Substitutions in a nanobody designed against a DUF2097 protein

The target was a DUF2097 domain-containing protein from Methanobacteriales, possibly a single domain of it, with the sequence: MVKEIKMSAEEAIEYVRENVQIRDILEISYNRIFAPGEVLNIISEDEETGEGLRVSLQLNGEILNQVVDVDFKEIKDDLLELRHIKDGKITIVEVYD

The starting binder was a nanobody (VHH) of 126 residues: QVQLQESGGGLVMTGGSLRLSCAVSGRTDDIYVIAWFRQAPGKEREFVSGMTWDGGVKYSADSVKDRFTISRDKTKNTVYLQMNSLKPEDTAVYYCAAGLSPYFFTNNNEDYIDYWGQGTQVTVSS

This is the structural model for those sequences.
């Protein structure tokens, strides 16, 4: 089943905080960058360092076997779409500006 | 049209630290990714650490992940590589590299690197 939701960038980050778990598939589109992968870690905002909500992804690429760290505070203003796949359910979050 | 100039290399003892700098000039608005590569004598150039220009995505080779940190001063066009706990096998020429294409994660290295710096030598002695 596929569900499509439009939300603000702030709401999309909250969606990740509340709904995304380790081992889910998360596909992040921001600016012209596409980062599809399996979630390995989710790290809450850190007031001391100023870092935002962070997700470590094992990338799902044709030639890449790479783990990347994505900081949602840094990408917020350019976030376009999230795809969240869990237990056969696909949620597509479209970010309006 | 992008120029990259590395600095900060030198001789350091095992266990020591260095910070490399890459001054980026020219048409920086077009940069999507910035990275460090290195080449040891007799070996092929290899990826070290990279990030998107905005700092939103960072990634490093497994061999340096716990020891090296890429960063950028957002008020300047300067990129850094902080190298801690240096080992003799880190001895290499280190290159700053810039890509204008957002496809770094899905393409081979040739497709995403458009500009290279001249390199700076790092030598780690026992």
């Amino acid at each position: 089943m596929v569900k499509e939701i439009k939300m603000s960038a702030e709401e999309a980050i909250e969606y990740v905080r509340e709904n995304v778990q380790i081992r889910d598939i998360l596909e992040i589109s921001y600016n012209r960058i596409f980062a599809p992968g399996e979630v390995l870690n989710i790290i809450s905002e850190d007031e001391e360092t100023g870092e935002g909500l962070r997700v470590s992804l094992q990338l799902n690429g044709e030639i890449l076997n790479q783990v990347v760290d994505v900081d949602f505070k840094e990408i917020k203003d350019d976030l376009l779409e999230l795809r969240h796949i869990k237990d056969g359910k696909i949620t597509i979050v479209e970010v309006y500006d | 049209q992008v120029q990259l100039q590395e600095s900060g290399g030198g001789l350091v003892m095992t266990g020591g630290s260095l910070r490399l700098s890459c001054a980026v000039s020219g048409r920086t608005d077009d940069i999507y990714v910035i990275a460090w590569f290195r080449q040891a004598p007799g070996k092929e150039r290899e990826f070290v650490s990279g990030m998107t220009w905005d700092g939103g995505v960072k990634y490093s080779a497994d061999s340096v992940k716990d020891r090296f940190t890429i960063s950028r001063d957002k008020t300047k066009n300067t990129v850094y590589l902080q190298m801690n706990s240096l080992k003799p096998e880190d001895t290499a020429v280190y290159y700053c590299a810039a890509g204008l294409s957002p496809y770094f994660f899905t393409n081979n290295n040739e497709d995403y690197i458009d500009y290279w710096g001249q390199g700076t030598q790092v030598t780690v002695s026992s």

Residues are numbered sequentially along each chain, without an antibody numbering scheme. All structures and outcomes described here were computed, and none was tested experimentally.

The site on the target comprised strand residues Tyr30, Ile33 to Pro36, Leu59 and Val67 to Asp71, loop residues Asn31, Arg32, Ile63, Leu64 and Gln66, and the helical Glu74 and Ile75. In the starting complex, binder CDR2 lay along a target strand, with Gly56 and Lys58 making backbone hydrogen bonds to target Asp71 and Asp69. Its other residues met target Tyr30, Ile33, Gln66 and Val68. Binder Tyr32 in CDR1 rested on target Arg32, Phe105 in CDR3 on target Leu59 and Val68, and framework Lys74 formed a salt bridge with target Glu74. Every substitution was in the binder. Each mutant was made from and compared with the running best, initially the starting design.

Asp54 to Tyr in CDR2, together with Asn108 to Arg in CDR3, was predicted to impair binding. Asp54 had packed against and hydrogen-bonded to target Tyr30, although it lay near the like charge of target Asp78. Asn108 had made no stable contact. The mutant could not be placed on the target with confidence. A tyrosine may have been too bulky at position 54, but the added arginine could also have been responsible, and neither substitution was kept.

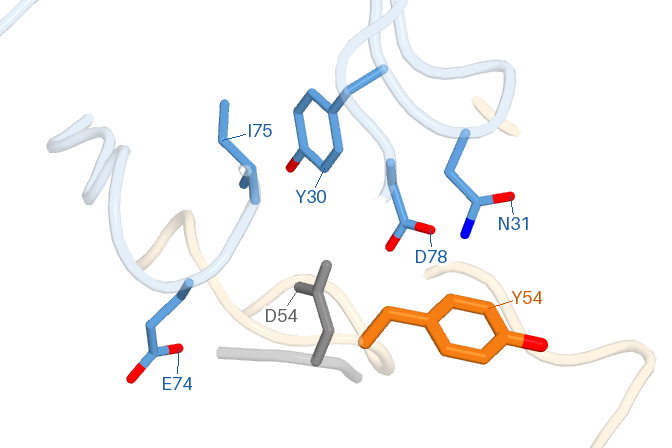
Binder Asp54 to Tyr near target Tyr30, Asn31 and Asp78, with the old side chain in gray, the new one in orange and target residues in blue. The close-ups each come from a single predicted structure, whose polar contacts are dashed; only those that persist from model to model count as bonds in the text.

Gly56 to Tyr in CDR2 lowered predicted affinity sharply, and no reliable binding mode remained. The glycine had paired its backbone with that of target Asp71. Glycine allows a close approach and backbone angles that other residues adopt poorly, so a large ring plausibly disrupted the pairing.

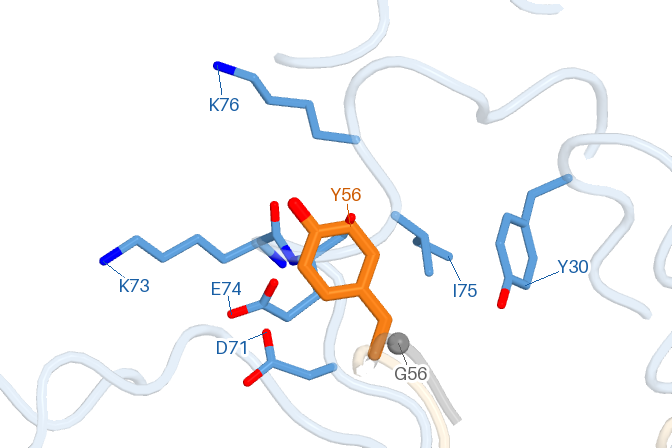
Binder Gly56 to Tyr, laid onto the earlier design's pose, with target Tyr30, Asp71, Glu74 and Ile75.

With Val57 to Asn, also in CDR2, computed binding went far down. The valine had rested against target Tyr30 and Val68, whereas the mutant had no well-defined position on the target. Asparagine is similar in size but polar, and burying its amide against these hydrophobic surfaces would probably cost hydrogen bonds to water without replacing them.

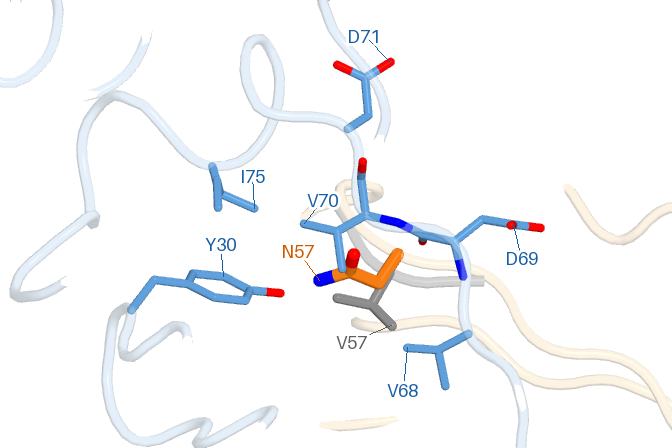
Binder Val57 to Asn, superposed on the earlier design's pose, beside target Tyr30, Val68 and Val70.

Combining Val57 to Asn with Phe104 to Met in CDR3 was likewise predicted to impair binding severely. Phe104 had only grazed target Leu64, and the placement of the mutant was again uncertain. Because Asn57 alone had caused a large loss, the result said little about methionine beyond its failure to compensate.

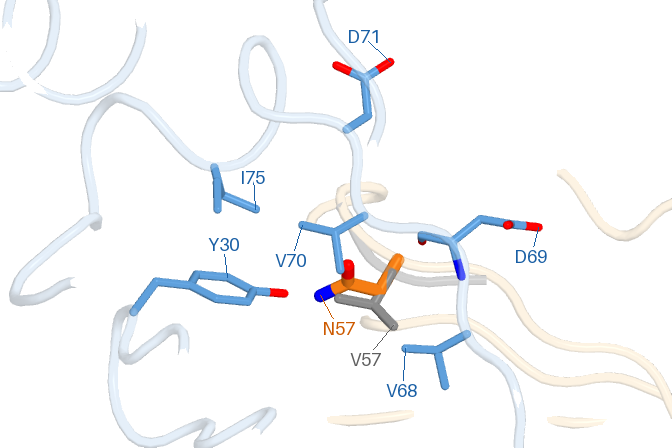
Binder Val57 to Asn in the double mutant, laid onto the earlier design's pose, with target Tyr30, Val68 and Val70.

Phe104 to Tyr gave a higher predicted affinity. The phenylalanine's marginal contact with target Leu64 disappeared, and the tyrosine made no persistent contact in its place. The added hydroxyl may have suited an exposed position, but the contacts did not explain the gain. This mutant became the running best.

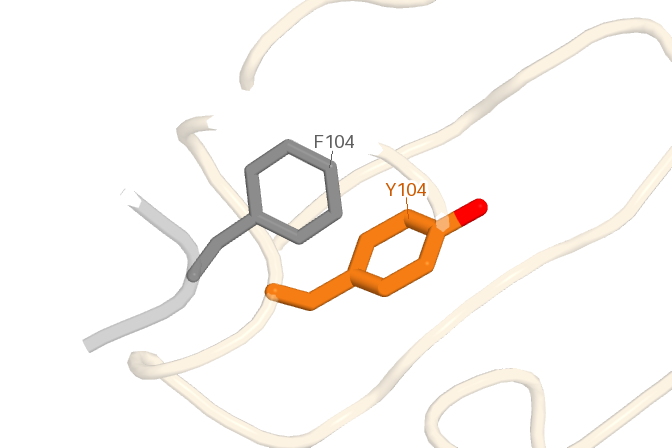
Binder Phe104 to Tyr, with no target residue close enough to be drawn.

Ile31 to Leu in CDR1, paired with Lys58 to Tyr in CDR2, was predicted to improve binding. Ile31 had lacked a lasting contact, whereas Leu31 hydrogen-bonded through its backbone to target Arg32. Tyr58 preserved the backbone pairing with target Asp69, and it also packed against and hydrogen-bonded to target Glu74. A tyrosine can lie along the carbon stem of a glutamate and offer a hydroxyl as well, which may have helped here.

The neighbouring contacts shifted too. The backbones of binder Asp29 and Gly55 gained hydrogen bonds to target Arg32 and Tyr30, respectively, and binder Asp54 left target Tyr30 and Asp78 to bond with target Asn31. The gain could not be divided between the two substitutions, and both were carried forward.

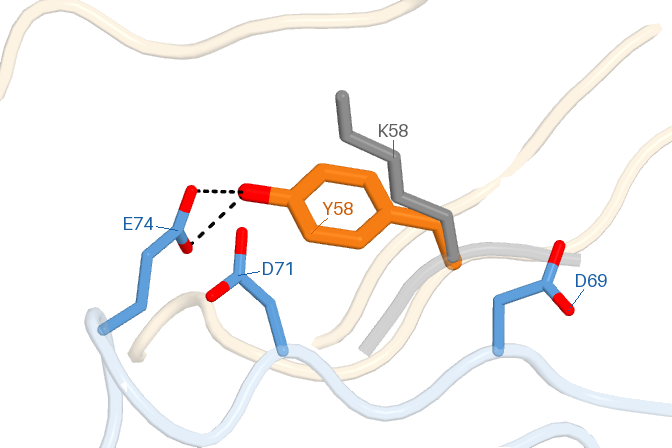
Binder Lys58 to Tyr alongside target Asp69, Asp71 and Glu74.

Computed binding rose substantially with Asp54 to Val. In the running best, the aspartate had a hydrogen bond to target Asn31 and a salt bridge with target Arg32. Valine gave up both and packed against target Asn31 and Ile33. A compact nonpolar group apparently suited this spot better than a carboxylate, whose polar bonds may not have repaid the cost of shedding water. That reading was also compatible with the earlier tyrosine having been too large. Val54 was retained.

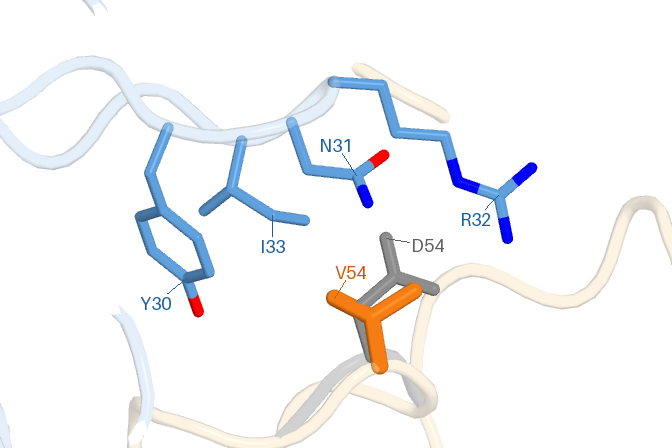
Binder Asp54 to Val with target Tyr30, Asn31, Arg32 and Ile33.

A mutant combining Val57 to Ile in CDR2 with Phe105 to Gly and Asp111 to Glu in CDR3 had a higher predicted affinity. Ile57 kept the valine's contacts with target Tyr30 and Val68 and extended to target Val70, consistent with a hydrophobic patch that could take a slightly longer side chain. Phe105 had by then covered target Ile33, Ala35 and Leu59, whereas Gly105 only brushed target Gln66. Position 111 made no steady contact with either acid.

Elsewhere in CDR3, Tyr103 came to rest on target Ile63 and Tyr104 on target Leu59. Removing the phenylalanine may have let the loop settle with Tyr104 on the vacated surface. No substitution was tested separately, and all three entered the running best.

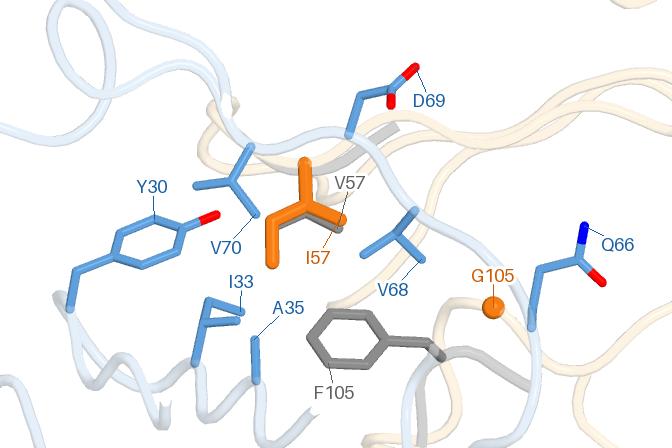
Binder Val57 to Ile and Phe105 to Gly, with target Tyr30, Ile33, Ala35, Gln66, Val68 and Val70.

Thr52 to Met with Tyr59 to Leu, both in CDR2, was predicted to impair binding. Met52 still touched target Ile33 but lacked the threonine's hydrogen bond to target Tyr30. Binder Leu59 kept the tyrosine's contact with target Gln66 but no longer reached target Val68. Binder Tyr104 also lost its packing on target Ile33 and Leu59 and its hydrogen bond to the backbone of target Phe34. Either substitution could have contributed, and the disturbance seemed to spread from CDR2 into CDR3.

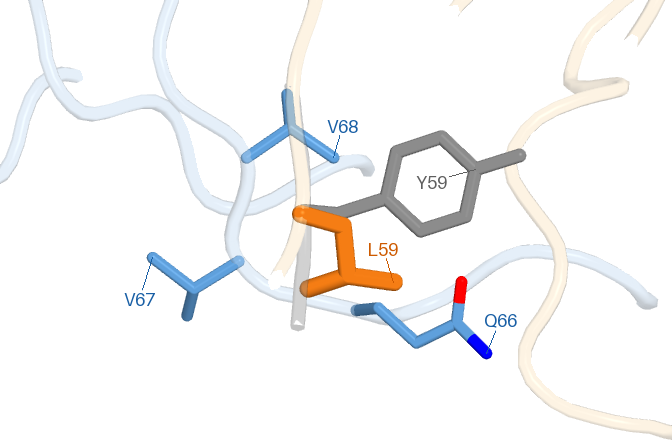
Binder Tyr59 to Leu next to target Gln66, Val67 and Val68.

Predicted affinity was much lower when Tyr32 to Ser in CDR1 was combined with Ile57 to Val. Tyr32 had lain against target Arg32 and Ile33, and the short serine held neither. Val57 retained target Tyr30 and Val68 but fell short of target Val70. The backbone bond from binder Leu31 to target Arg32 was lost, as was the packing of binder Thr106 on target Ile63. Both substitutions removed contact surface, which probably accounted for the drop, although their shares were unknown.

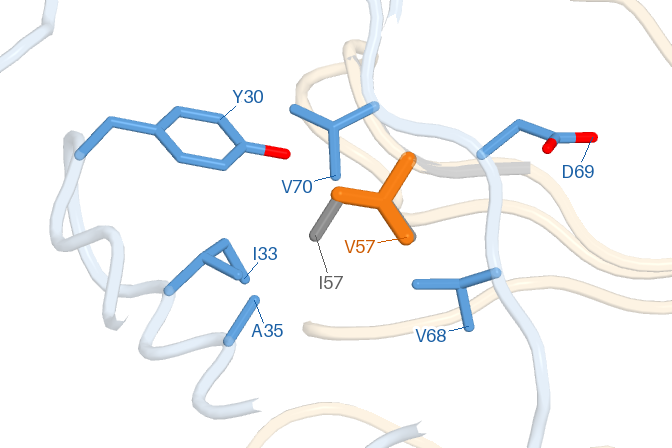
Binder Ile57 to Val with target Tyr30, Val68 and Val70.

Leu31 to Lys made computed binding go down. In place of the leucine's backbone hydrogen bond to target Arg32, the lysine packed against that arginine and brought two positive charges together. Binder Asp29 exchanged its own backbone bond to the arginine for a salt bridge, while binder Tyr32 lost target Ile33 and binder Val54 lost target Asn31. Repulsion and looser packing probably outweighed the new ion pair.

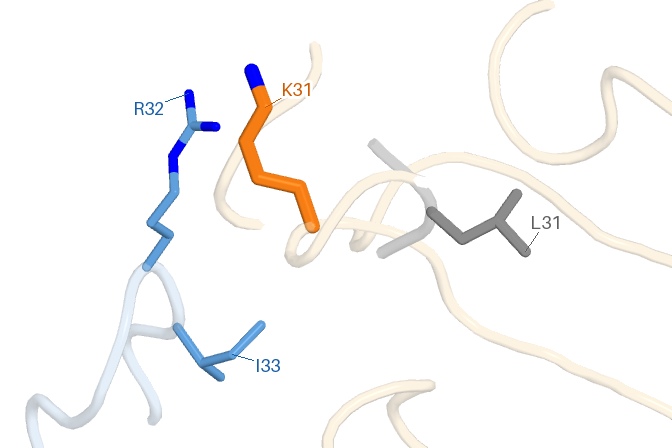
Binder Leu31 to Lys near target Arg32 and Ile33, with the old binder laid onto the new pose.

For Tyr32 to Glu, predicted affinity was lower. The glutamate still packed on target Arg32 and formed a salt bridge with it, but the tyrosine's contact with target Ile33 was gone. An opposite charge thus appeared to be worth less here than a ring broad enough to span both residues, a reading that also fitted the serine mutant.

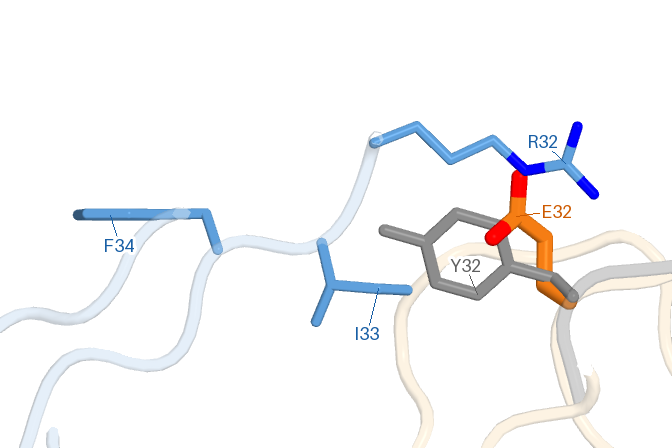
Binder Tyr32 to Glu beside target Arg32, Ile33 and Phe34.

Asp29 to Ile in CDR1, together with Tyr58 to Asn, was predicted to impair binding greatly, and the complex could not be modelled with confidence. Asp29 had bonded through its backbone to target Arg32, while Tyr58 had engaged target Asp69 and Glu74. Asparagine could in principle keep the backbone pairing but offers little surface for packing on the glutamate. Isoleucine might separately have altered the shape of CDR1, so neither could be singled out.

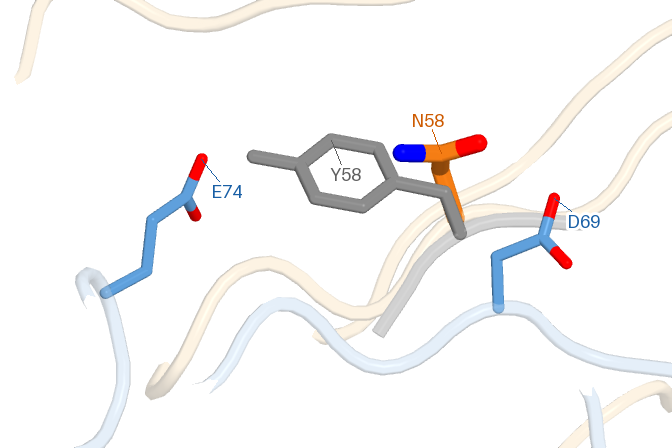
Binder Tyr58 to Asn, laid onto the earlier design's pose, with target Asp69 and Glu74.

Computed binding fell with Tyr104 to Arg. In the running best, this tyrosine packed on target Ile33, Ala35, Leu59 and Leu64 and hydrogen-bonded to the backbone of target Phe34 and Ala35. The arginine made no persistent contact. Binder Tyr103 and Thr106 also came away from target Ile63, although binder Asn108 gained a hydrogen bond to target Gln66. A charged, flexible side chain was probably a poor match for a hydrophobic surface edged by backbone polar groups.

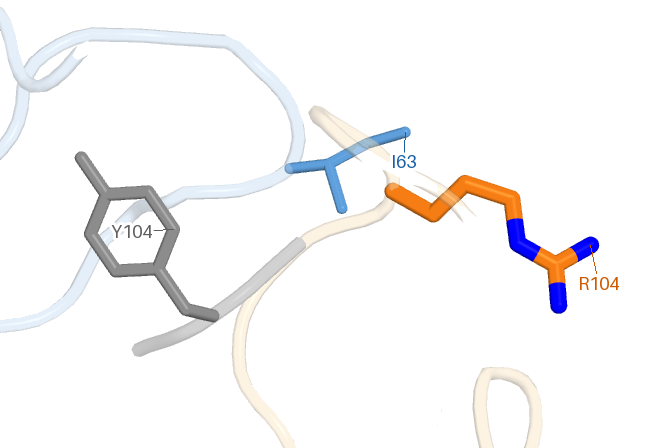
Binder Tyr104 to Arg with target Ile63, the old binder laid onto the new pose.

Returning Tyr58 to Lys gave a far lower predicted affinity and left no dependable binding mode. Lysine might have been expected to suit the acidic target residues Asp69 and Glu74, yet it did not replace the ring's packing and hydrogen bond at Glu74. Since the starting design had accommodated Lys58, the interface may have come to depend on the tyrosine as other positions changed.

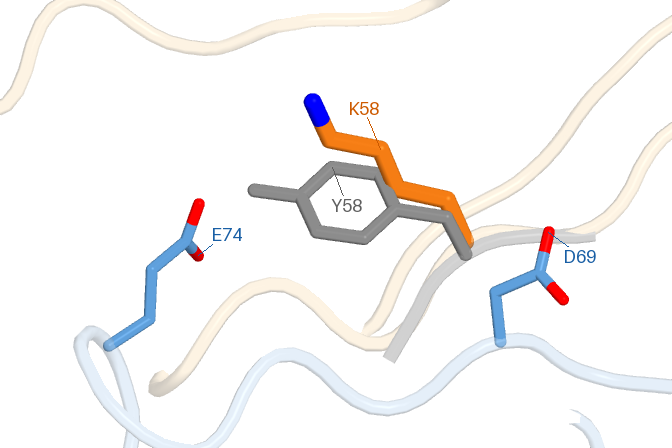
Binder Tyr58 to Lys, superposed on the earlier design's pose, near target Asp69 and Glu74.

Tyr32 to Met with Tyr59 to Leu was predicted to impair binding. Met32 kept contact with target Arg32 but not Ile33, and binder Leu59 again touched target Gln66 but not Val68. Binder Val54 and Tyr104 both lost target Ile33, and Tyr104 lost its bond to the backbone of target Phe34. These Tyr104 losses had also occurred in the other mutant carrying Tyr59 to Leu, suggesting that Tyr59 helped support CDR3, although that substitution was never made alone.

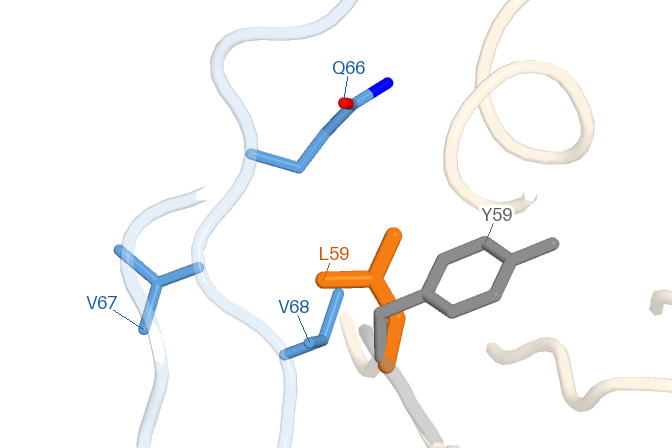
Binder Tyr59 to Leu in the mutant also carrying Tyr32 to Met, with target Gln66, Val67 and Val68.

Gly56 to Tyr, now made in the current running best, sent computed binding steeply down. The glycine backbone had bonded to both the backbone of target Asp71 and target Glu74, and the mutant could not be positioned reliably. The same result in two backgrounds suggested that this position had no room for a ring or needed the backbone freedom of glycine.

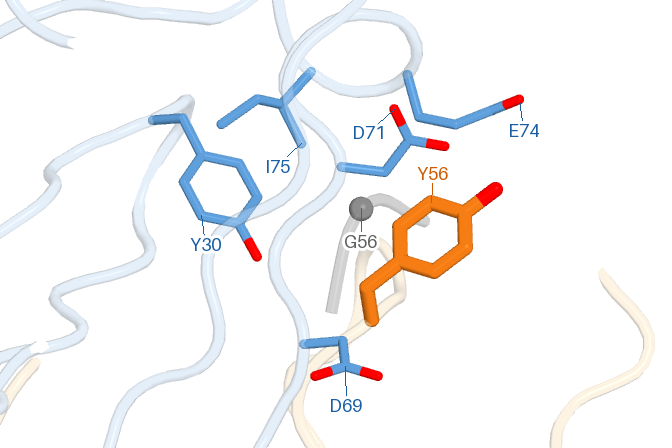
Binder Gly56 to Tyr with target Tyr30, Asp69, Asp71, Glu74 and Ile75.

The best design overall carried Ile31 to Leu, Asp54 to Val, Val57 to Ile, Lys58 to Tyr, Phe104 to Tyr, Phe105 to Gly and Asp111 to Glu. Its interface was modelled with confidence, and its predicted affinity was far higher than that of the starting design.

Its sequence was: QVQLQESGGGLVMTGGSLRLSCAVSGRTDDLYVIAWFRQAPGKEREFVSGMTWVGGIYYSADSVKDRFTISRDKTKNTVYLQMNSLKPEDTAVYYCAAGLSPYYGTNNNEEYIDYWGQGTQVTVSS

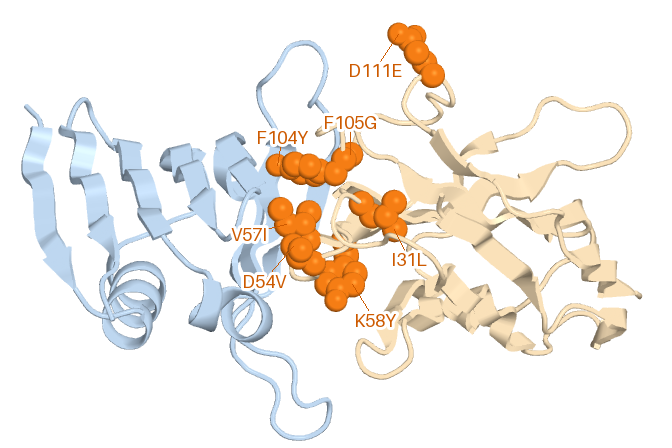
The whole final complex, with the target in pale blue, the binder in pale orange and the side chains that differ from the start as orange spheres.

For this target, the predictions favored a CDR2 whose backbone paired with target Asp69 and Asp71, with glycine at binder position 56 and tyrosine at 58 against target Glu74. They favored a branched hydrophobic residue at binder position 57 over target Tyr30, Val68 and Val70, and a small nonpolar one at 54 against target Asn31 and Ile33. Binder Thr52, bonded to target Tyr30, and binder Tyr59, on target Gln66 and Val68, appeared worth keeping, although they were changed only in combinations. In CDR1, the preference was for an uncharged residue at 31 and a tyrosine at 32 spanning target Arg32 and Ile33. In CDR3, it was for Tyr104, which with Gly105 beside it covered target Ile33, Ala35, Leu59 and Leu64 and bonded to the adjoining target backbone.

The predictions disfavored bulk at binder position 56, a polar amide at 57 and a positive charge at 31. They also disfavored exchanging the tyrosines at 32, 58 and 104 for charged residues, even where the target offered an opposite charge. Across this site, close nonpolar and aromatic packing, supported by backbone hydrogen bonds, was predicted to serve better than added salt bridges.